Interviewer: The surface this nanobody covers on methylmalonyl-CoA epimerase is a hydrophobic patch of helix and strand, edged with lysines and arginines.

The target sequence is MKINKVDHIGIAVKSIVKALPFYEEVLGLRCIGVETVEEQGVKVAFLAAGETKIELLEPLSEKSPVSMFIKKRGEGIHHLALGVESIEARLAELKEKGIQLIDETPRAGAGGASIAFLHPKSASGVLLELCEKKGGAFHAGN

The starting binder is QVQLVETGGGLVQPGGSLRLSCTASGFSKGLFVMTWYRQAPGKQRELVAVIDVFFGDTNYTDSVRGRFTISRDNTKNMVYLQMNSLKPEDTAVYYCNVDYSSSWGQGTQVTVSS

Structure prediction before any mutation:
């Protein structure tokens, strides 16, 4: 098992418009984009933070799992994403070790990433995501 | 193509119990939520219970809270509805759903007769 980096931290917020000024104006982080991910029922604001990103996750509707998270748990850290180079191989390793997974095979994530979630029971209650960026996994200077 | 198969319905007396099961297959994306709905004759389909895939959090419509329990089996993409203390007003066709999709199964009839 090899983890290359913390790829991003997903933070559930009620409103990106209301939350973003703190991150941009008070903390000085740069918003590098906003994406609507219909499949996951969220709008995502990406904030650059060195080698990682903060992703603000706004629910598109009350049906979004992020809306349900906020209702039950409040705003806050929703998940932690760890960058890997071969997500299928990493999932096979975890499955062989008997680790409880949510996703036994990868799903599509924001920014064209291949992702998979581990069950929070496996990580002290933290929703961990494995994240592979196929187009961004390697850059040969350019 | 999502395929949904509901089972476990039947005829039961008031105060009785039933356990509904749903198998979901054929979805091209990872799941994030599974739901139960019901539709009584002449009424619109209404949400009954929801369970999130990530944390296992649940919510219920008020009329069933405390009587019905939604649960799931991660390894088989199955969702269950344990229905206790059944009342005549619970009579309906029950449908499961995934990710609030527009795909529906045949449903399973629950009849609570006085």
């Amino acid at each position: 098992m090899k983890i290359n980096k913390v790829d991003h931290i997903g933070i559930a917020v009620k409103s990106i418009v209301k939350a973003l000024p703190f991150y941009e104006e008070v903390l000085g982080l740069r918003c590098i984009g906003v994406e609507t991910v219909e499949e996951q029922g969220v709008k995502v604001a990406f904030l650059a933070a060195g080698e990682t990103k903060i992703e603000l996750l706004e629910p598109l509707s009350e049906k979004s799992p992020v809306s349900m998270f906020i209702k039950k748990r409040g705003e806050g850290i929703h998940h932690l994403a760890l960058g890997v180079e071969s997500i299928e191989a990493r999932l096979a390793e975890l499955k062989e070790k008997g680790i409880q997974l949510i996703d036994e095979t990868p799903r599509a994530g924001a920014g064209g990433a291949s992702i998979a979630f581990l069950h929070p029971k496996s990580a002290s209650g933290v929703l961990l995501e494995l994240c592979e960026k196929k187009g961004g996994a390697f850059h040969a200077g350019n | 193509q999502v395929q949904l198969v509901e089972t476990g319905g039947g005829l039961v007396q008031p105060g009785g119990s039933l356990r509904l099961s749903c198998t979901a297959s054929g979805f091209s994306k990872g799941l994030f939520v599974m739901t139960w709905y019901r539709q009584a004759p002449g009424k619109q389909r209404e949400l009954v219970a929801v369970i999130d895939v990530f944390f296992g959090d649940t919510n219920y419509t008020d009329s069933v809270r405390g009587r019905f329990t939604i649960s799931r089996d991660n390894t088989k993409n199955m969702v269950y509805l344990q229905m206790n203390s059944l009342k005549p007003e619970d009579t309906a066709v029950y449908y499961c759903n995934v990710d609030y999709s527009s795909s529906w199964g045949q449903g399973t009839q629950v009849t609570v007769s006085s």

How do they meet?

Designer: Numbering each chain sequentially, without an antibody scheme, binder Phe54 and Phe55 in CDR2 cover the patch, while the CDR1 backbone hydrogen-bonds to target Arg107. All structures and outcomes here are computed predictions, with no experimental measurement behind them.

Interviewer: What happens when the binder takes Gly30Ser and Val50Ile?

Designer: A large predicted loss. Gly30's backbone bonds to target Arg107, and Val50 rests against target Met68. Added bulk may crowd either site, but the model cannot place this design reliably.

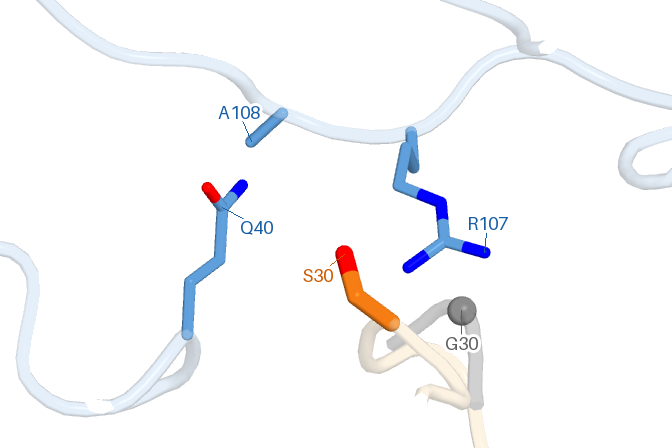
Gly30Ser near target Gln40 and Arg107, with the old side chain gray, the new one orange and target residues blue. Each close-up shows one of several predicted models, with close polar atoms joined by dashes; the text counts only contacts that most of the models share.

Interviewer: And Lys29Asp, Phe32Glu, Phe54His and Tyr100Thr?

Designer: That design is predicted to bind far worse. Its pose is uncertain, but an acid replaces the lysine beside target Glu39, and polar groups replace the phenylalanines against target Pro65 and Phe117. Any of these could hurt.

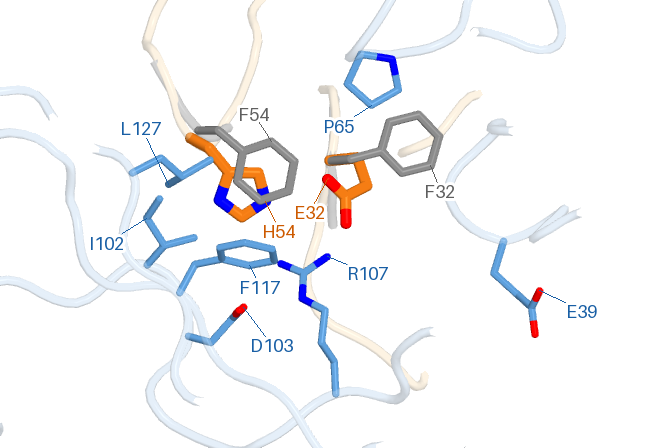
Phe32Glu and Phe54His overlaid on the earlier pose, near target Pro65, Ile102 and Phe117.

Interviewer: What about Phe32Leu, Phe55Gln, Thr58Ala and Tyr100Asp?

Designer: Much less likely to bind, by the model. Phe55 nestles among target Phe69, Arg73, Pro120 and Leu127, where glutamine may be too polar. With several changes and no dependable pose, that remains a guess.

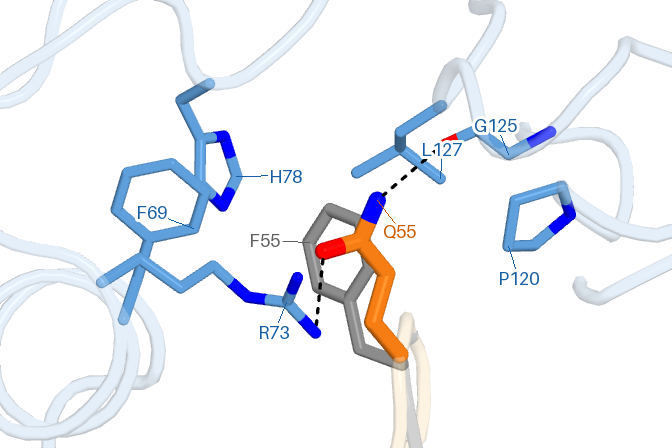
Phe55Gln among target Phe69, Arg73, Pro120 and Leu127.

Interviewer: How does Gly30Asn fare alone?

Designer: It is predicted to bind worse. No clear pose emerges, but glycine's small size or flexibility may help this version of CDR1 reach target Arg107.

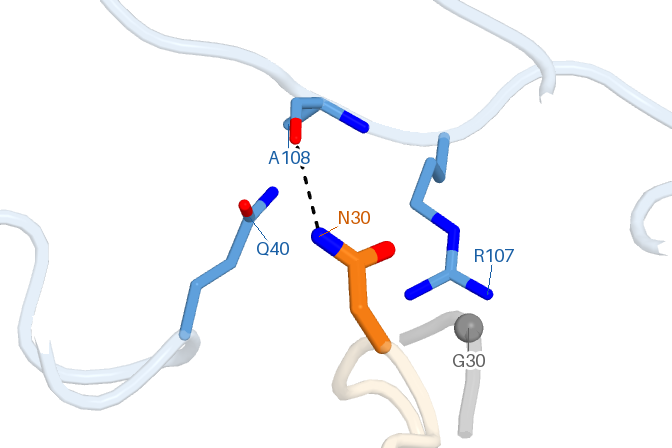
Gly30Asn beside target Gln40, Arg107 and Ala108.

Interviewer: And Gly30Leu with Tyr100Leu?

Designer: The pair is predicted to be very damaging. It adds bulk near target Arg107 and removes the CDR3 ring lying against target Lys63. The new contacts are too uncertain to say which matters.

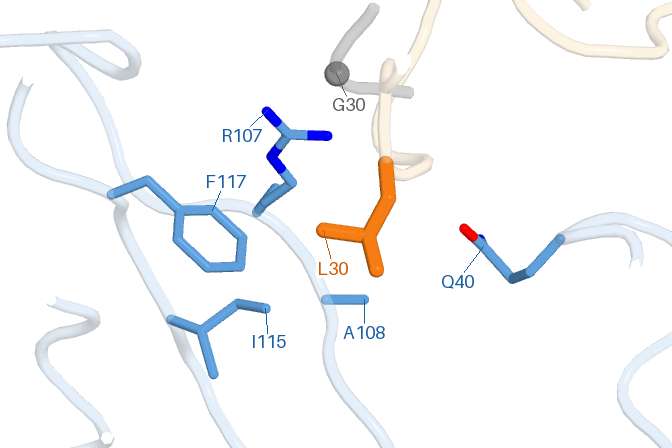
Gly30Leu near target Arg107, Ile115 and Phe117.

Interviewer: What does Asn59Asp do in CDR2?

Designer: It brings a predicted gain. The asparagine only grazes target Met68 and Lys71, whereas aspartate forms salt bridges with target Lys71 and Lys72. Adding negative charge without bulk seems to suit this basic helix. The working design, unchanged until now, takes on Asp59.

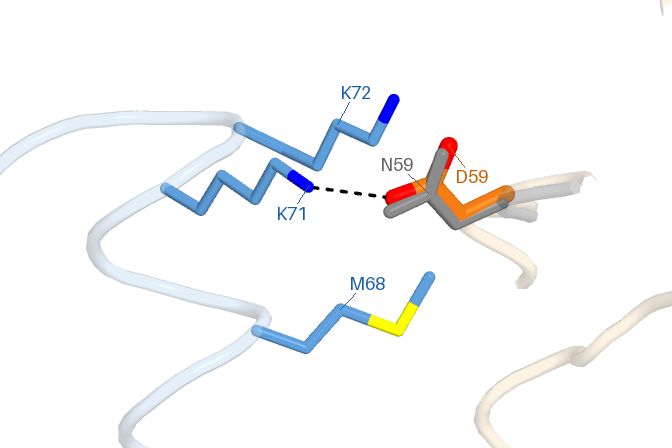
Asn59Asp beside target Met68, Lys71 and Lys72.

Interviewer: From there, Leu31Trp, Phe32Glu, Val50Tyr and Phe54Ile?

Designer: A large predicted loss. Phe54's ring spans target Pro65, Ile102, Arg107, Phe117 and Leu127. Isoleucine may cover less, and tyrosine may crowd target Met68, though no trustworthy pose confirms either.

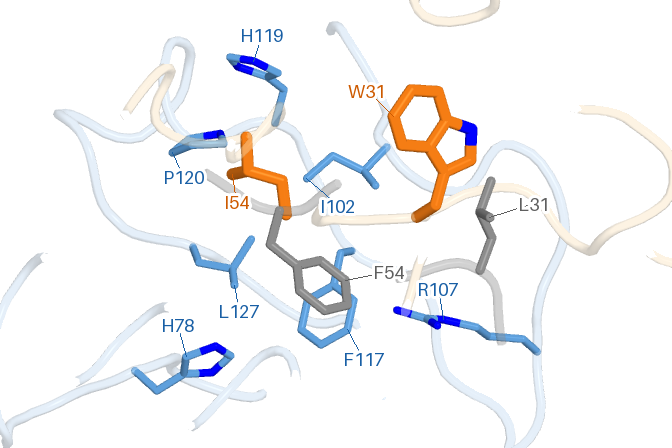
Phe54Ile and Leu31Trp with target Ile102, Arg107, Phe117 and Leu127.

Interviewer: What about Phe54Met and Asp57His?

Designer: That design is predicted to bind far worse. Methionine retains target Ile102, Phe117 and Leu127 but lets go of Pro65 and Arg107. Histidine touches more of the target helix, yet trades the salt bridge to Arg73 for a hydrogen bond. Binder Leu31 also loses its backbone bond to target Arg107. The added packing apparently cannot compensate.

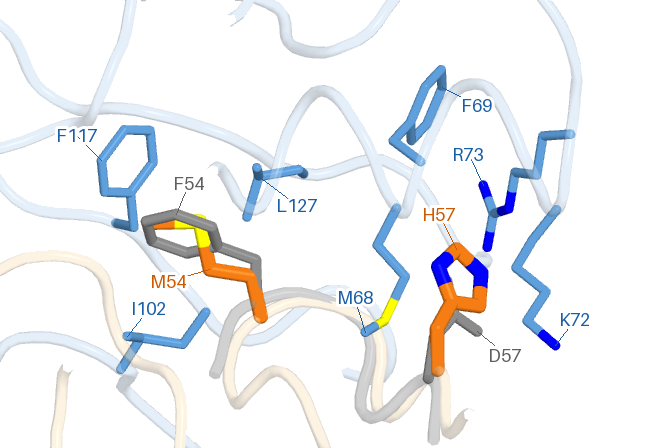
Phe54Met and Asp57His with target Arg73, Ile102, Phe117 and Leu127.

Interviewer: And Phe54Leu, Asp57Ala, Thr58Val and Tyr100Phe?

Designer: By the model, binding becomes much less likely. The placement is unresolved, but alanine cannot keep the salt bridge to target Arg73, and leucine may underfill Phe54's site.

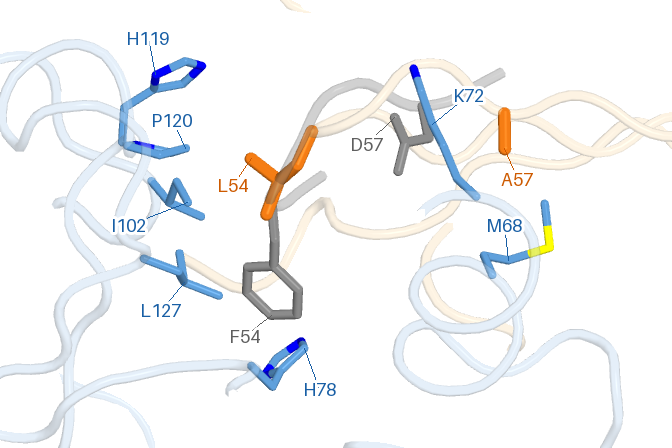
Phe54Leu and Asp57Ala near target Lys72, Ile102 and Leu127.

Interviewer: What about Gly30Thr, Phe32Tyr, Thr58Trp and Tyr100Phe?

Designer: Together they are predicted to be advantageous, and all join the working design. The pose shifts. Where Gly30 now only skims target Arg107, Thr30 bonds to it through its backbone and also hydrogen-bonds to the target's Ile102 backbone. Position 32 leaves target Pro65 for Ile102 and Phe117, its tyrosine hydrogen-bonding to Asp103 and Arg107.

Trp58 lies against target Lys72 in place of a backbone bond, and Phe100 reaches target Ser64 as well as Lys63. Binder Tyr37 and Leu47 also engage that lysine, while binder Leu31 and Phe54 release target Arg107. No single change can claim the credit. Since other replacements of Gly30 accompany losses, threonine may depend on its partners or the shifted pose.

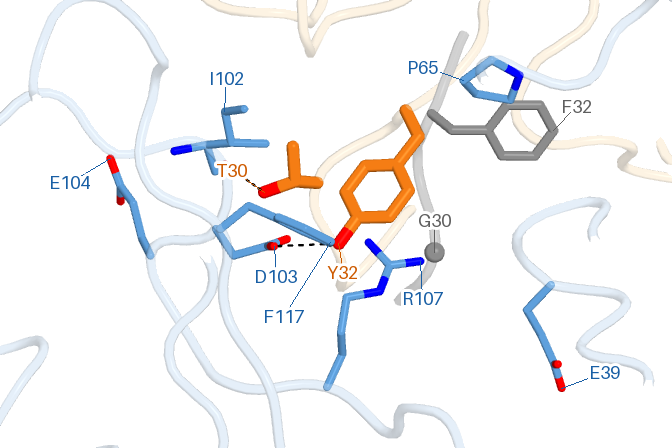
Phe32Tyr and Gly30Thr with target Pro65, Ile102, Asp103 and Arg107.

Interviewer: How about Tyr32Asn, Asp57Asn, Asp99Tyr and Phe100Glu?

Designer: They are predicted to be highly damaging. Without a settled pose, I can only infer that Asn32 is too short to replace tyrosine's bonds, and that neutral Asn57 forfeits the charge pairing with target Arg73.

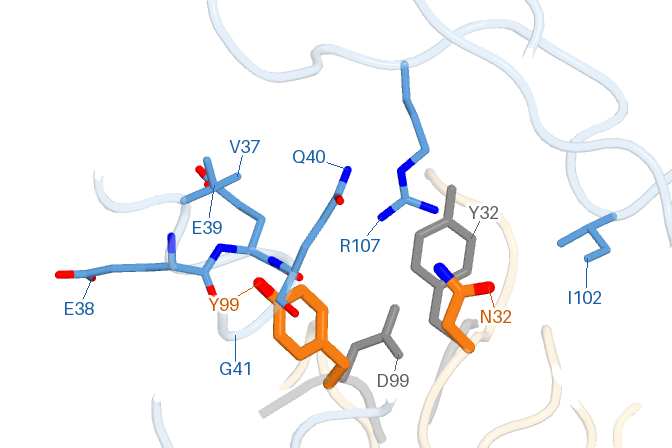
Tyr32Asn and Asp99Tyr overlaid on the earlier pose, near target Glu39, Ile102 and Arg107.

Interviewer: And Tyr32Val, Ile51Gln, Phe55Leu and Asp57Tyr?

Designer: The predicted loss is large. The rings against target Phe117 and Phe69 disappear, along with the acid facing Arg73. Each could contribute, but the new arrangement is uncertain.

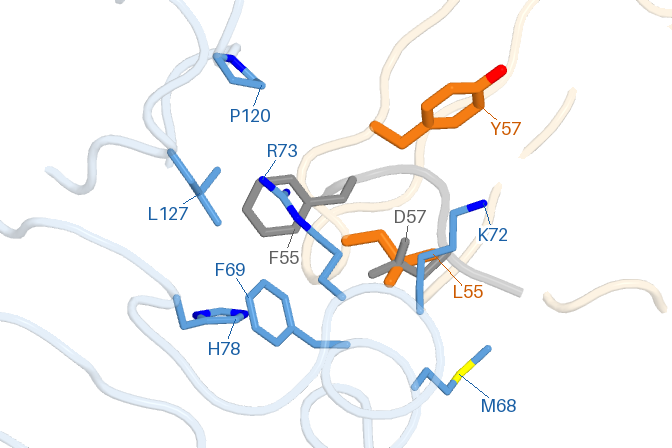
Phe55Leu and Asp57Tyr near target Phe69, Lys72 and Arg73.

Interviewer: What comes of Tyr32Lys with Phe54Met?

Designer: The design is far less likely to bind, by the model. Both original rings touch target Ile102 and Phe117, and lysine could be repelled by target Arg107. There is no reliable pose to check this against.

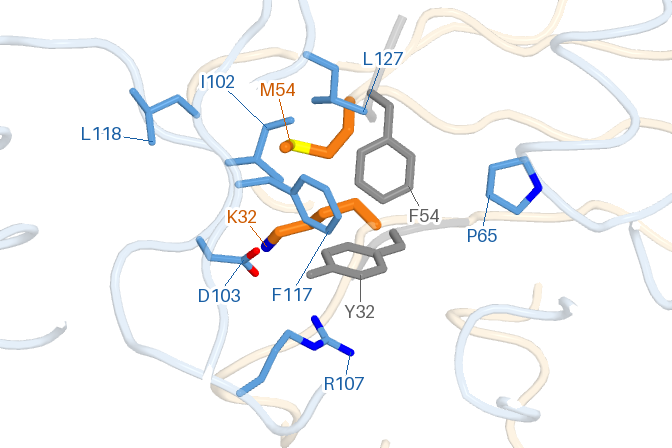
Phe54Met and Tyr32Lys overlaid on the earlier pose, near target Ile102, Arg107 and Phe117.

Interviewer: And Asp52Gln with Val53Met?

Designer: It is predicted to bind much worse. Gln52 keeps aspartate's contacts with target Pro65 and Met68, and Met53 meets target Ile102, which valine only brushes. Binder Trp58 swaps packing against target Lys72 for a backbone bond. These contacts don't explain the loss.

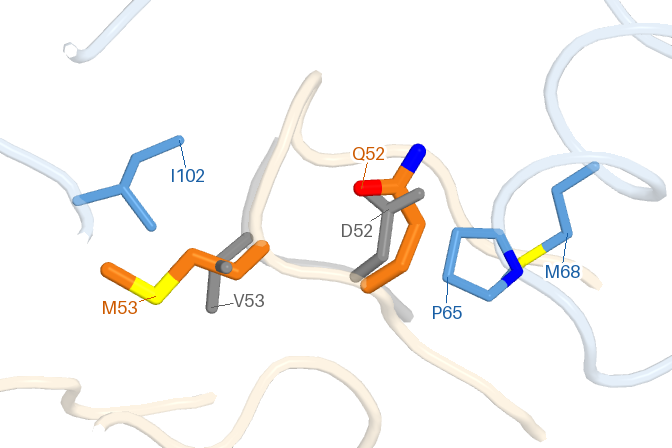
Asp52Gln and Val53Met beside target Pro65, Met68 and Ile102.

Interviewer: What about Lys29Pro and Asp59Asn?

Designer: They give a large predicted loss. Asparagine surrenders the salt bridge to target Lys71, and proline may distort CDR1 where Lys29 leans on target Arg107. Both explanations are tentative, as the binder has no clear placement.

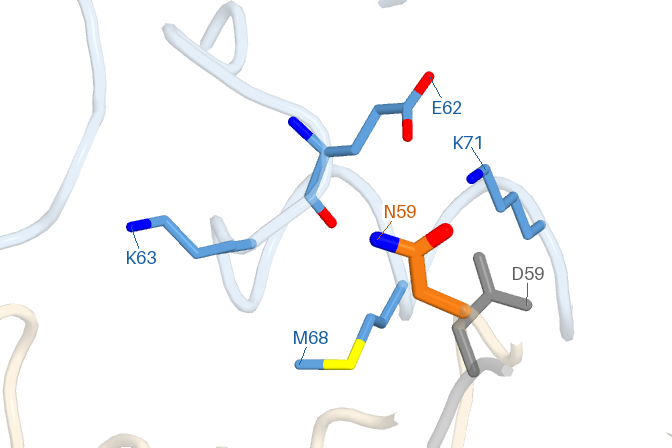
Asp59Asn overlaid on the earlier pose, near target Met68 and Lys71.

Interviewer: And Asp52Glu with Phe55Tyr?

Designer: This design is predicted to bind better, and both changes are kept. Glu52 preserves the negative charge and the contacts with target Pro65 and Met68. Tyr55 keeps the ring among target Phe69, Arg73, Pro120 and Leu127, and adds a hydrogen bond to the target's His78 backbone. That bond plausibly helps, although neither change is assessed alone.

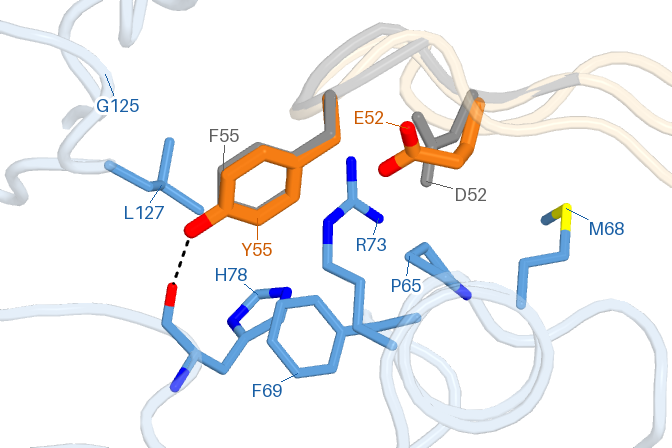
Phe55Tyr and Asp52Glu with target Pro65, Met68, Phe69 and His78.

Interviewer: Which design is best overall?

Designer: The one carrying Gly30Thr, Phe32Tyr, Asp52Glu, Phe55Tyr, Thr58Trp, Asn59Asp and Tyr100Phe. It is predicted to bind far better than the start, with a confidently modelled interface.

Its sequence is QVQLVETGGGLVQPGGSLRLSCTASGFSKTLYVMTWYRQAPGKQRELVAVIEVFYGDWDYTDSVRGRFTISRDNTKNMVYLQMNSLKPEDTAVYYCNVDFSSSWGQGTQVTVSS

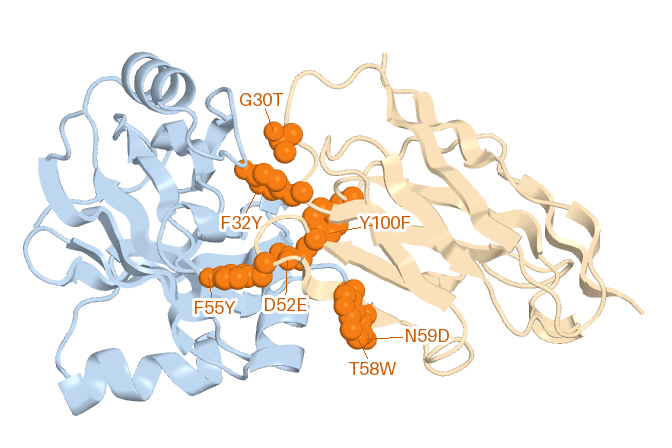
The whole complex, with the target pale blue, the binder pale orange and side chains that differ from the start as orange spheres.

Interviewer: What does this target want from a binder?

Designer: The predictions favor an aromatic center: binder Phe54 against target Ile102, Phe117 and Leu127, flanked by tyrosines at 32 and 55 that both pack and hydrogen-bond. Around it, they favor acids at binder 57 and 59, facing target Arg73 and Lys71, with only Asp59's benefit isolated. In the best model, binder Thr30 and Asp99 engage target Arg107, while binder Glu52, Trp58 and Phe100 lie against target Met68, Lys72 and Lys63, respectively.

They disfavor replacing the central rings with aliphatic or strongly polar side chains, removing the acids at 52, 57 or 59, and putting serine, asparagine or leucine at 30 in the starting loop. Most of these warnings rest on combined changes, so the blame on any one position is provisional.